# Mutating a minibinder against a Bacillales DUF2507 protein

The starting design is a helical minibinder of 80 residues, which rests its first two helices against a DUF2507 domain-containing protein from Bacillales. All structures and mutation effects here are inferred from computer predictions, not measured.

Target sequence: MLNTPSPTISSFGYEIIRDHVLSSVLGKHEDEVLYWAGKDLARKFPCKTQGELIAFFADACWGTLELIKESKDGRIFHLTNDPELLQIKQRSFRLEAGFIAEQIQLANGYLTECYDEKREKQQYIMFTVKWDVKERIIQTIPTE

Starting binder: MVRLTKEEAEKYKALLSEAMDKIVQKIRDARGKEGYLEIKARLQAEYFSYLGAYININLALKNKPYLIGDMTFSFLKAVF

Here is the predicted structure of the unmutated complex.
Amino acid sequence: MLNTPSPTISSFGYEIIRDHVLSSVLGKHEDEVLYWAGKDLARKFPCKTQGELIAFFADACWGTLELIKESKDGRIFHLTNDPELLQIKQRSFRLEAGFIAEQIQLANGYLTECYDEKREKQQYIMFTVKWDVKERIIQTIPTE
Amino acid sequence: MVRLTKEEAEKYKALLSEAMDKIVQKIRDARGKEGYLEIKARLQAEYFSYLGAYININLALKNKPYLIGDMTFSFLKAVF
């Protein structure tokens, strides 16, 4: 339920967990674990439409997600934020990539992956979403 | 608790990372094949077993003495 106001915390508190604790614990495997965690997170907070996905990014204070291009088998998004909040050098955006991939996969029913690329000079992250129209998946409803 | 030398801990860390990377590659190689979701689920479970040991080793290397739990050590001996 994302429409209920949440209390606020300082960005430093978020940065401690996101940018320091995760890397300290996971080491070089942070990116792969975060991608899978992002997919799990998407199932906990489903976004049925692209508009809901964009709204979730704003509500979660992940930033402004903008659709740049859409094709038959893919989409490109850009993520921007206030410069002091983006933390583009330090942060792994694999969490967001996994979240996007799973939300789009759940919506279209095709095996979907998302790649992220940091554009540090321009201060945005490019997410490239691709799905395989030949690979339908069986969507399961958790029963446990 | 089991005490490791720094060399032993670093060796296990490298072996764990190598095994985890191979599992990721196996998942990628299974994409597009029949049964992909089941294969992925089984490989992810194996990955998480290695990750548990990796986290123990990675944190143990922060300060002397380099201690890991008995269960983690038993896992490492069984696998490597």

The binder's I27, Q44, Y47 and F48 gather around target W36, while its S17, M20 and Y54 meet target H29. Binder D21, R28 and R31 form salt bridges with target K28, E32 and E113, respectively. Toward the end of helix 2, the binder reaches target S24, V25 and L26.

Each candidate is built on the best design so far, called the reference, and compared with it.

## N56P

What does proline do in place of binder N56, a helix 2 residue without lasting target contact? Predicted binding improves, and N56P enters the reference. P56 also stays off the target, and binder L51 loosens against target V33. Proline can bend a helix, but the contacts do not explain the gain.

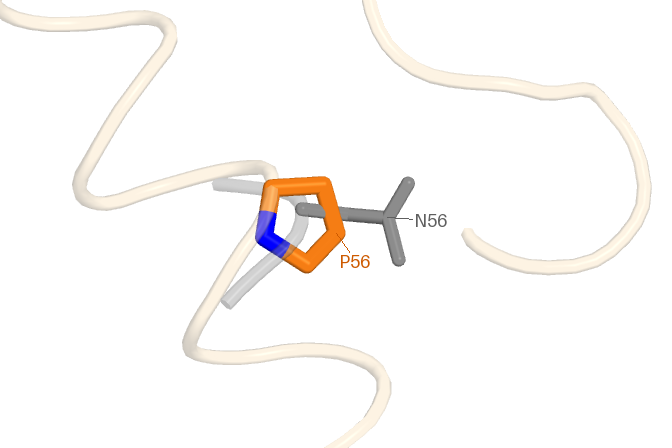
N56P, with the old side chain gray and the new one orange; target residues, blue in close-ups, are too distant to appear. These views use one predicted model apiece and draw its polar contacts as dashes; the text follows the consensus of the predictions, so the two can differ.

## Y47K

Binder Y47 lies against target V33 and W36. Can lysine take its place? The candidate ranks far worse, with no reliable placement on the target. Probably this nonpolar patch accommodates an aromatic ring much better than a charge.

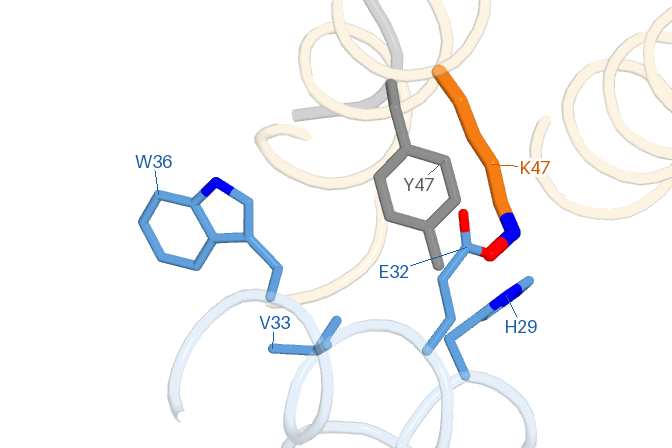
Y47K beside target H29, E32, V33 and W36.

## Y47M

How does methionine fare in place of the same tyrosine, beside target V33 and W36? Predicted binding falls sharply, and the binding mode is uncertain. Taken with lysine, this suggests that hydrophobicity is not enough and that tyrosine's shape or hydroxyl matters.

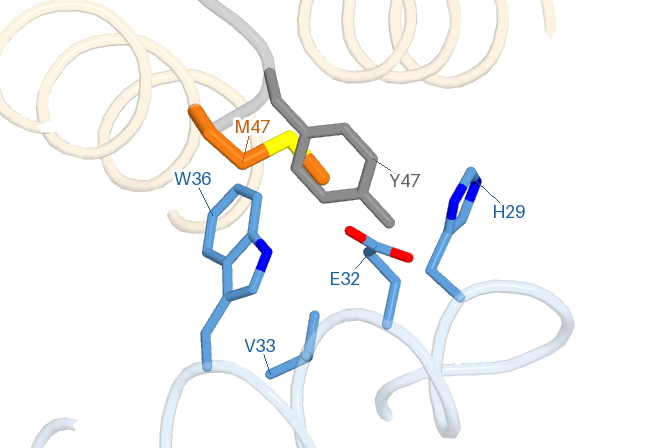
Y47M beside target H29, E32, V33 and W36.

## S17I+V24N+E38F+Y54Q

Binder S17 touches target K28 and hydrogen-bonds to H29, which binder Y54 also contacts. Binder V24 meets target E32, and binder E38 grazes target I141. What if all four change? The candidate ranks far worse and yields no dependable complex. Disrupting the surroundings of target H29 is a plausible cause, though no mutation is isolated.

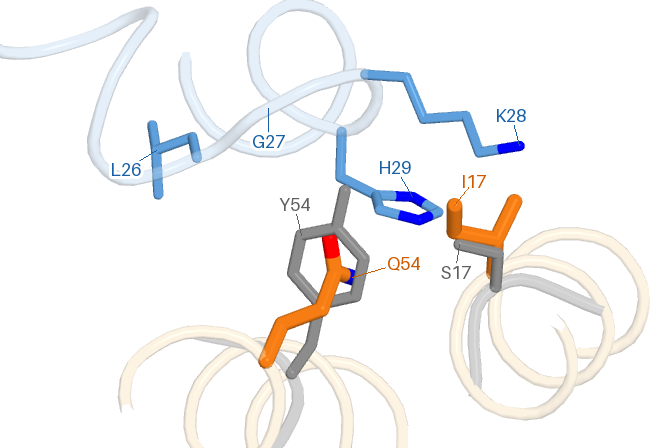
Y54Q and S17I overlaid on the reference pose, near target K28 and H29.

## D21A+R31F+E38L+L51F

Binder R31 contacts target L111 and pairs with E113. Binder D21, E38 and L51 only brush the target in this reference, at H29, I141 and L26/V33, respectively. How do four nonpolar replacements fare? Expected affinity drops steeply, leaving the binder's position unresolved. Losing the R31 salt bridge may contribute.

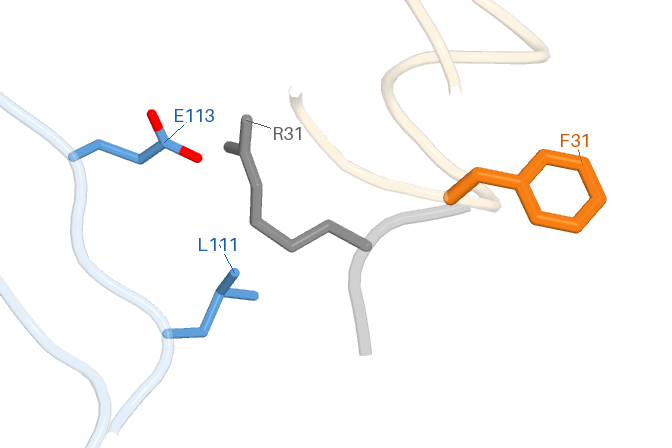
R31F overlaid on the reference pose, near target L111 and E113.

## M20I+R31Q+Y36I+K62D

Binder M20 meets target H29, binder R31 and Y36 share target L111, and binder K62 skims target S24. What comes of replacing them together? Predicted binding is greatly reduced, with no trustworthy arrangement. Glutamine cannot keep R31's salt bridge to target E113, but any of the four could be responsible.

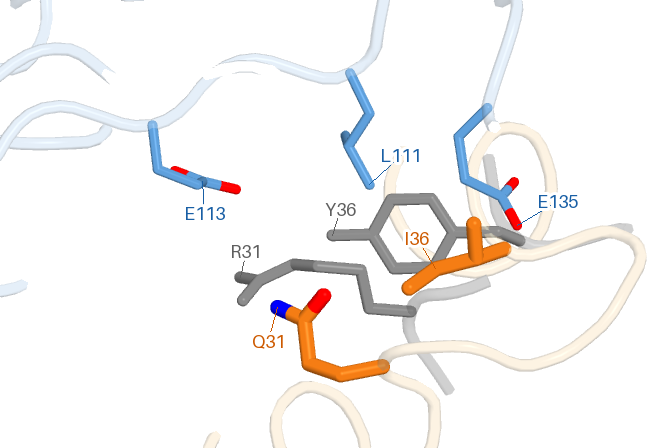
R31Q and Y36I with target L111, E113 and E135.

## A45R

Does arginine matter at binder A45, a helix 2 position with no persistent target partner? The candidate ranks better, so A45R is carried forward. R45 finds no steady partner on the target either. The benefit may be indirect, since the contacts offer no explanation.

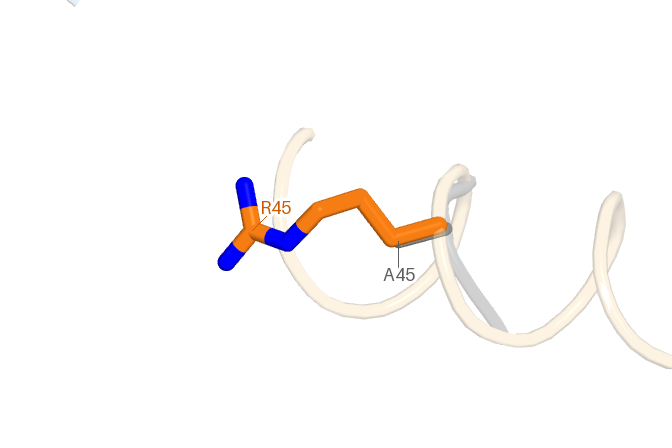
A45R, with no target residue near enough to draw.

## G32H+L37M+Y54S+N58W

Binder G32 grazes target E135, binder L37 and Y54 rest on target I137 and H29, and binder N58 hydrogen-bonds to the backbone of target S24 and V25. What follows from changing all four? The candidate ranks far worse, without a credible docked structure. The smaller side chain at 54 and the bulky one at 58 are both suspects.

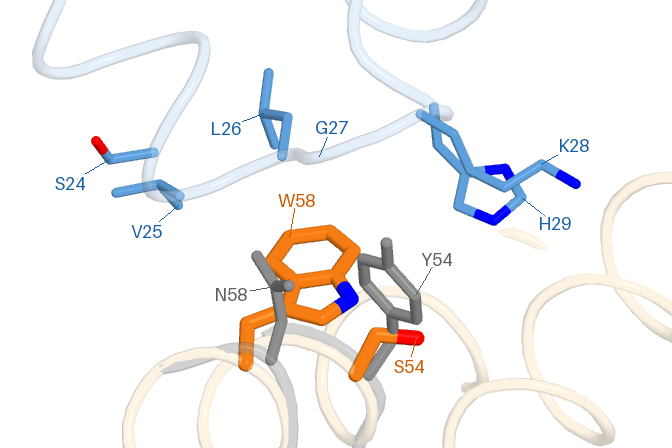
N58W and Y54S overlaid on the reference pose, along target S24 through H29.

## F73Y

Binder F73 sits in helix 3, with no regular target contact. Does adding a hydroxyl make a difference? Predicted binding is essentially unchanged, and the reference stays. Y73 also leaves the target alone, which likely explains the result.

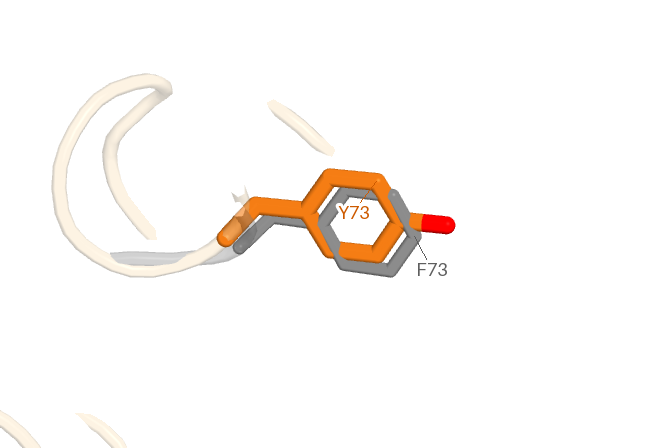
F73Y, with no target residue in drawing range.

## N58D

Can aspartate stand in for binder N58, which hydrogen-bonds to the backbone of target S24 and V25? The mutation is expected to reduce affinity severely, and no reliable pose emerges. Asparagine can donate hydrogen bonds to backbone carbonyls, whereas charged aspartate cannot, so the site probably needs a donor.

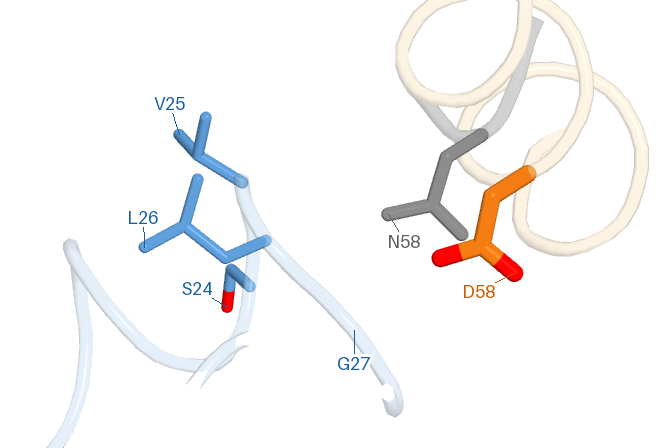
N58D beside target S24, V25, L26 and G27.

## V24K

Binder V24, in helix 1, leans against target E32. What does lysine do here? It ranks far worse, and the complex becomes uncertain. Despite the opposite charge nearby, the space may suit a compact nonpolar side chain better than a long charged one.

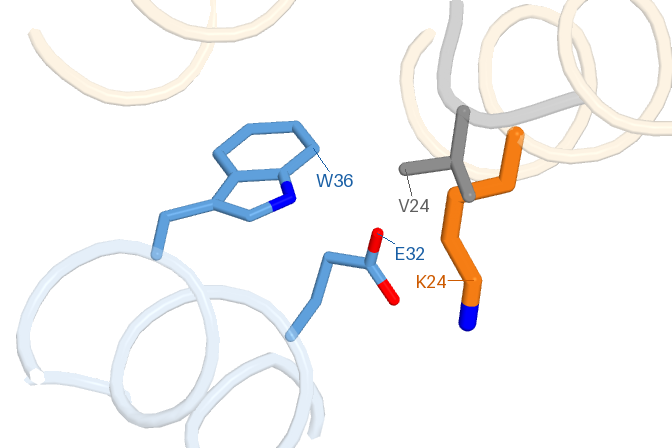
V24K with target E32 and W36.

## Q44Y

What happens when tyrosine replaces binder Q44, which lies against target W36? Predicted binding is strongly reduced. Y44 hydrogen-bonds to target E32 instead, while binder I27, R31 and Y47 lose their respective contacts with target W36, L111 and V33. The larger ring seems to gain its bond at the expense of the surrounding fit.

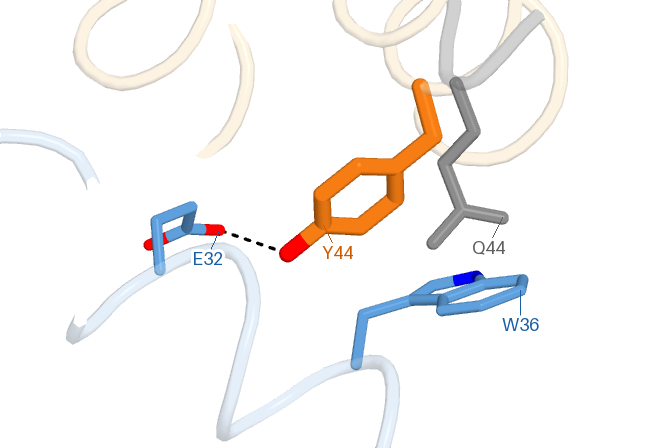
Q44Y with target E32 and W36.

## D21Q

In the current reference, binder D21 forms a salt bridge with target K28. Can neutral glutamine substitute? The candidate ranks far worse and cannot be placed with confidence. Glutamine can still form hydrogen bonds, so the negative charge is probably what counts.

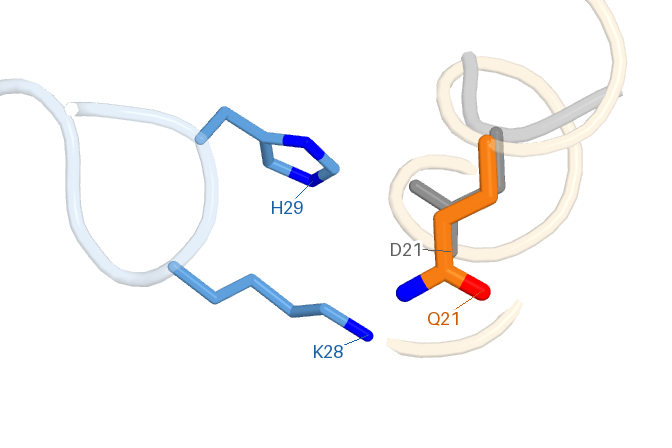
D21Q overlaid on the reference pose, near target K28 and H29.

## L37I

Binder L37 touches target I137. Does moving its branch point matter? Expected affinity stays about level, and leucine is retained. I37 meets the same target residue, suggesting that this hydrophobic contact accepts either shape.

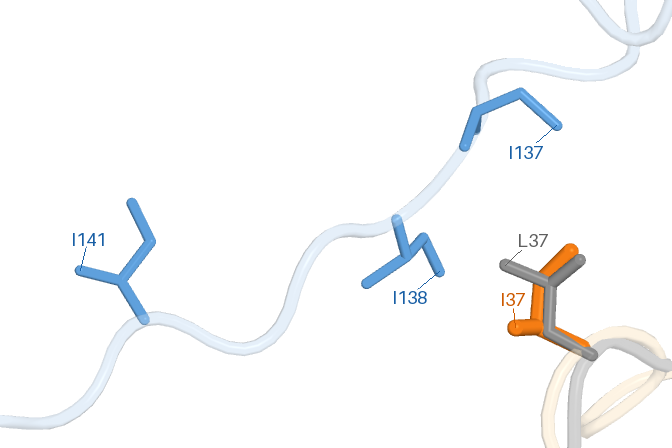
L37I beside target I137, I138 and I141.

## K33S+K40E+P65N+F73Y

Binder K40 sits near the like charge of target K39, while binder K33 and P65, in loops, and F73 have no stable target contacts. How does this combination fare? Predicted binding improves, and all four mutations join the reference.

E40 lightly contacts target W36 and K39. Binder K62 settles against target S24, and binder Y47 loses touch with target V33. Relief of charge repulsion is a reasonable explanation, but K40E is never tested alone.

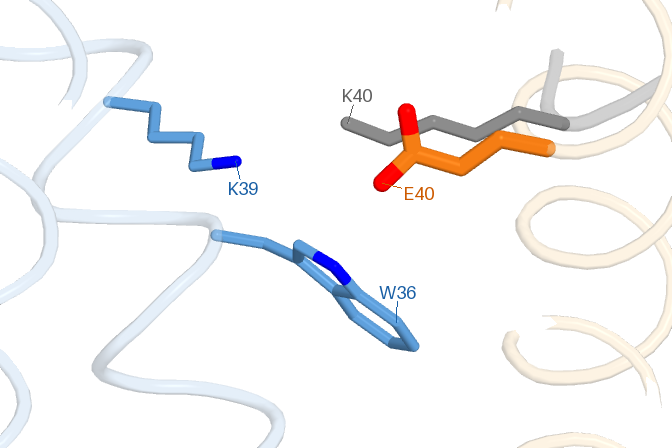
K40E with target W36 and K39.

## K62Q

Binder K62 now rests against target S24. What does glutamine change? The candidate ranks about the same, so lysine stays. Q62 hydrogen-bonds to both the side chain and backbone of target S24, perhaps an even trade because these polar groups must give up bonds to water.

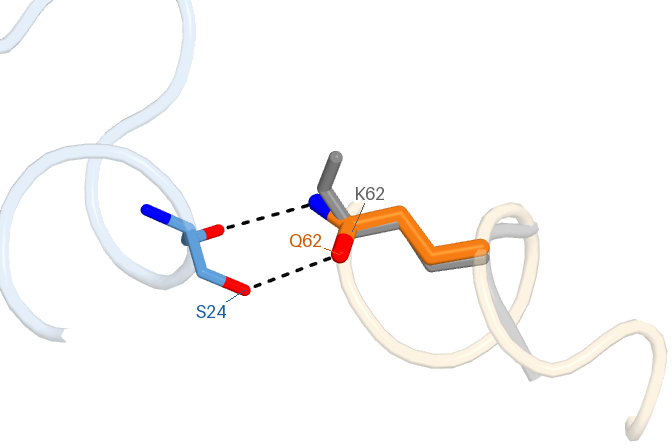
K62Q beside target S24.

## E18V

What about valine at binder E18, a helix 1 position lacking a consistent target contact? Predicted binding hardly moves, and the mutation is not kept. V18 does not engage the target either, presumably the reason it matters so little.

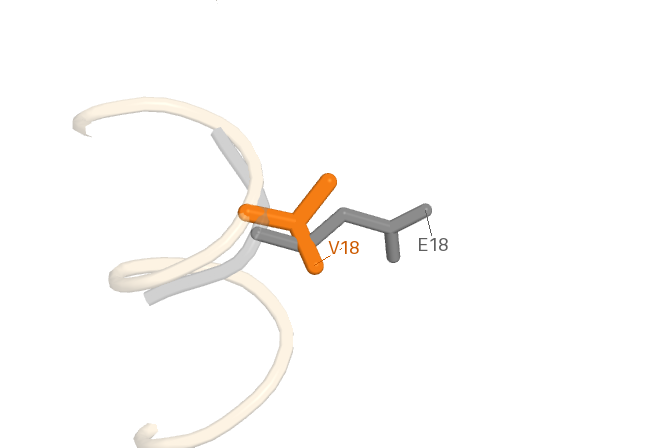
E18V, with no target residue close enough to show.

## Y54W

Binder Y54 lies against target H29. How does a larger ring fare? It ranks roughly level with the reference, which keeps tyrosine. W54 retains the contact, adds a hydrogen bond to target H29 and reaches target L26, as does binder L51. There seems to be room for tryptophan, but extra contacts need not improve a prediction.

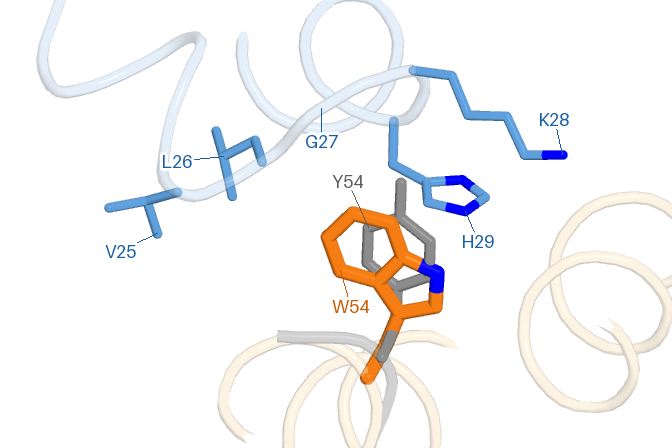
Y54W along target V25 through H29.

## S33D+L51M+I55L+L59V

Binder S33 has no steady partner, and binder I55 contacts target V25. Binder L51 skims target L26 and V33, as binder L59 does target S24. What do these four substitutions add up to? The candidate ranks worse and is set aside.

M51 meets target L26 and H29, L55 meets target V25 and L26, and neither D33 nor V59 holds a contact. Binder Y47 and F48 both gain contact with target V33. These mostly added contacts do not explain the decline.

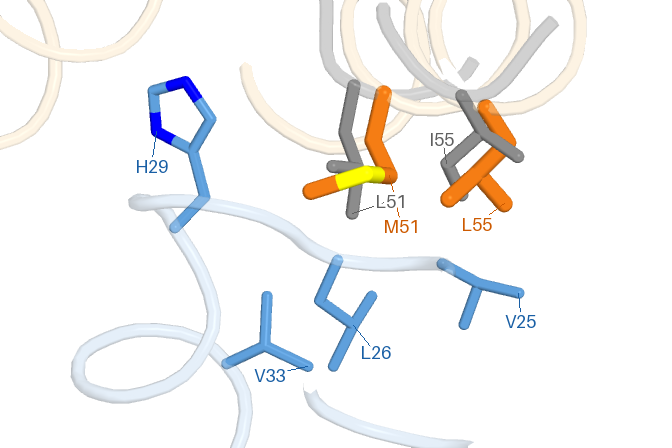
L51M and I55L with target V25, L26, H29 and V33.

## The design with K33S+K40E+A45R+N56P+P65N+F73Y

The best design overall carries these six mutations. It ranks far better than the start, and its interface is predicted with confidence.

Final binder: MVRLTKEEAEKYKALLSEAMDKIVQKIRDARGSEGYLEIEARLQREYFSYLGAYIPINLALKNKNYLIGDMTYSFLKAVF

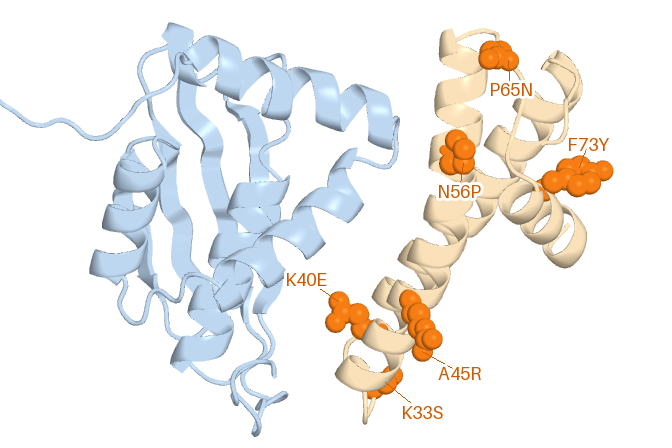
The final complex, with the target pale blue, the binder pale orange and side chains that differ from the start as orange spheres.

## What this target wants from a binder

The predictions favor keeping binder I27, Q44, Y47 and F48 around target W36, with compact V24 against target E32. Target H29 is held by binder S17, M20 and an aromatic residue at 54, either tyrosine or tryptophan. Binder Y36, I55 and leucine or isoleucine at 37 cover target L111, V25 and I137, respectively.

Among polar contacts, the predictions favor an acid at binder 21 facing target K28, and a hydrogen-bond donor at binder 58 facing the backbone of target S24. Binder 62 accepts lysine or glutamine. Pairing binder R31 with target E113 and avoiding a positive charge near target K39 also look useful, though that evidence comes from combined mutations.

The changes to avoid, by these predictions, are lysine or methionine at binder 47, lysine at 24, tyrosine at 44, glutamine at 21 and aspartate at 58. The predicted gains all come from positions with little or no direct target contact, while the residues that carry the interface are preserved.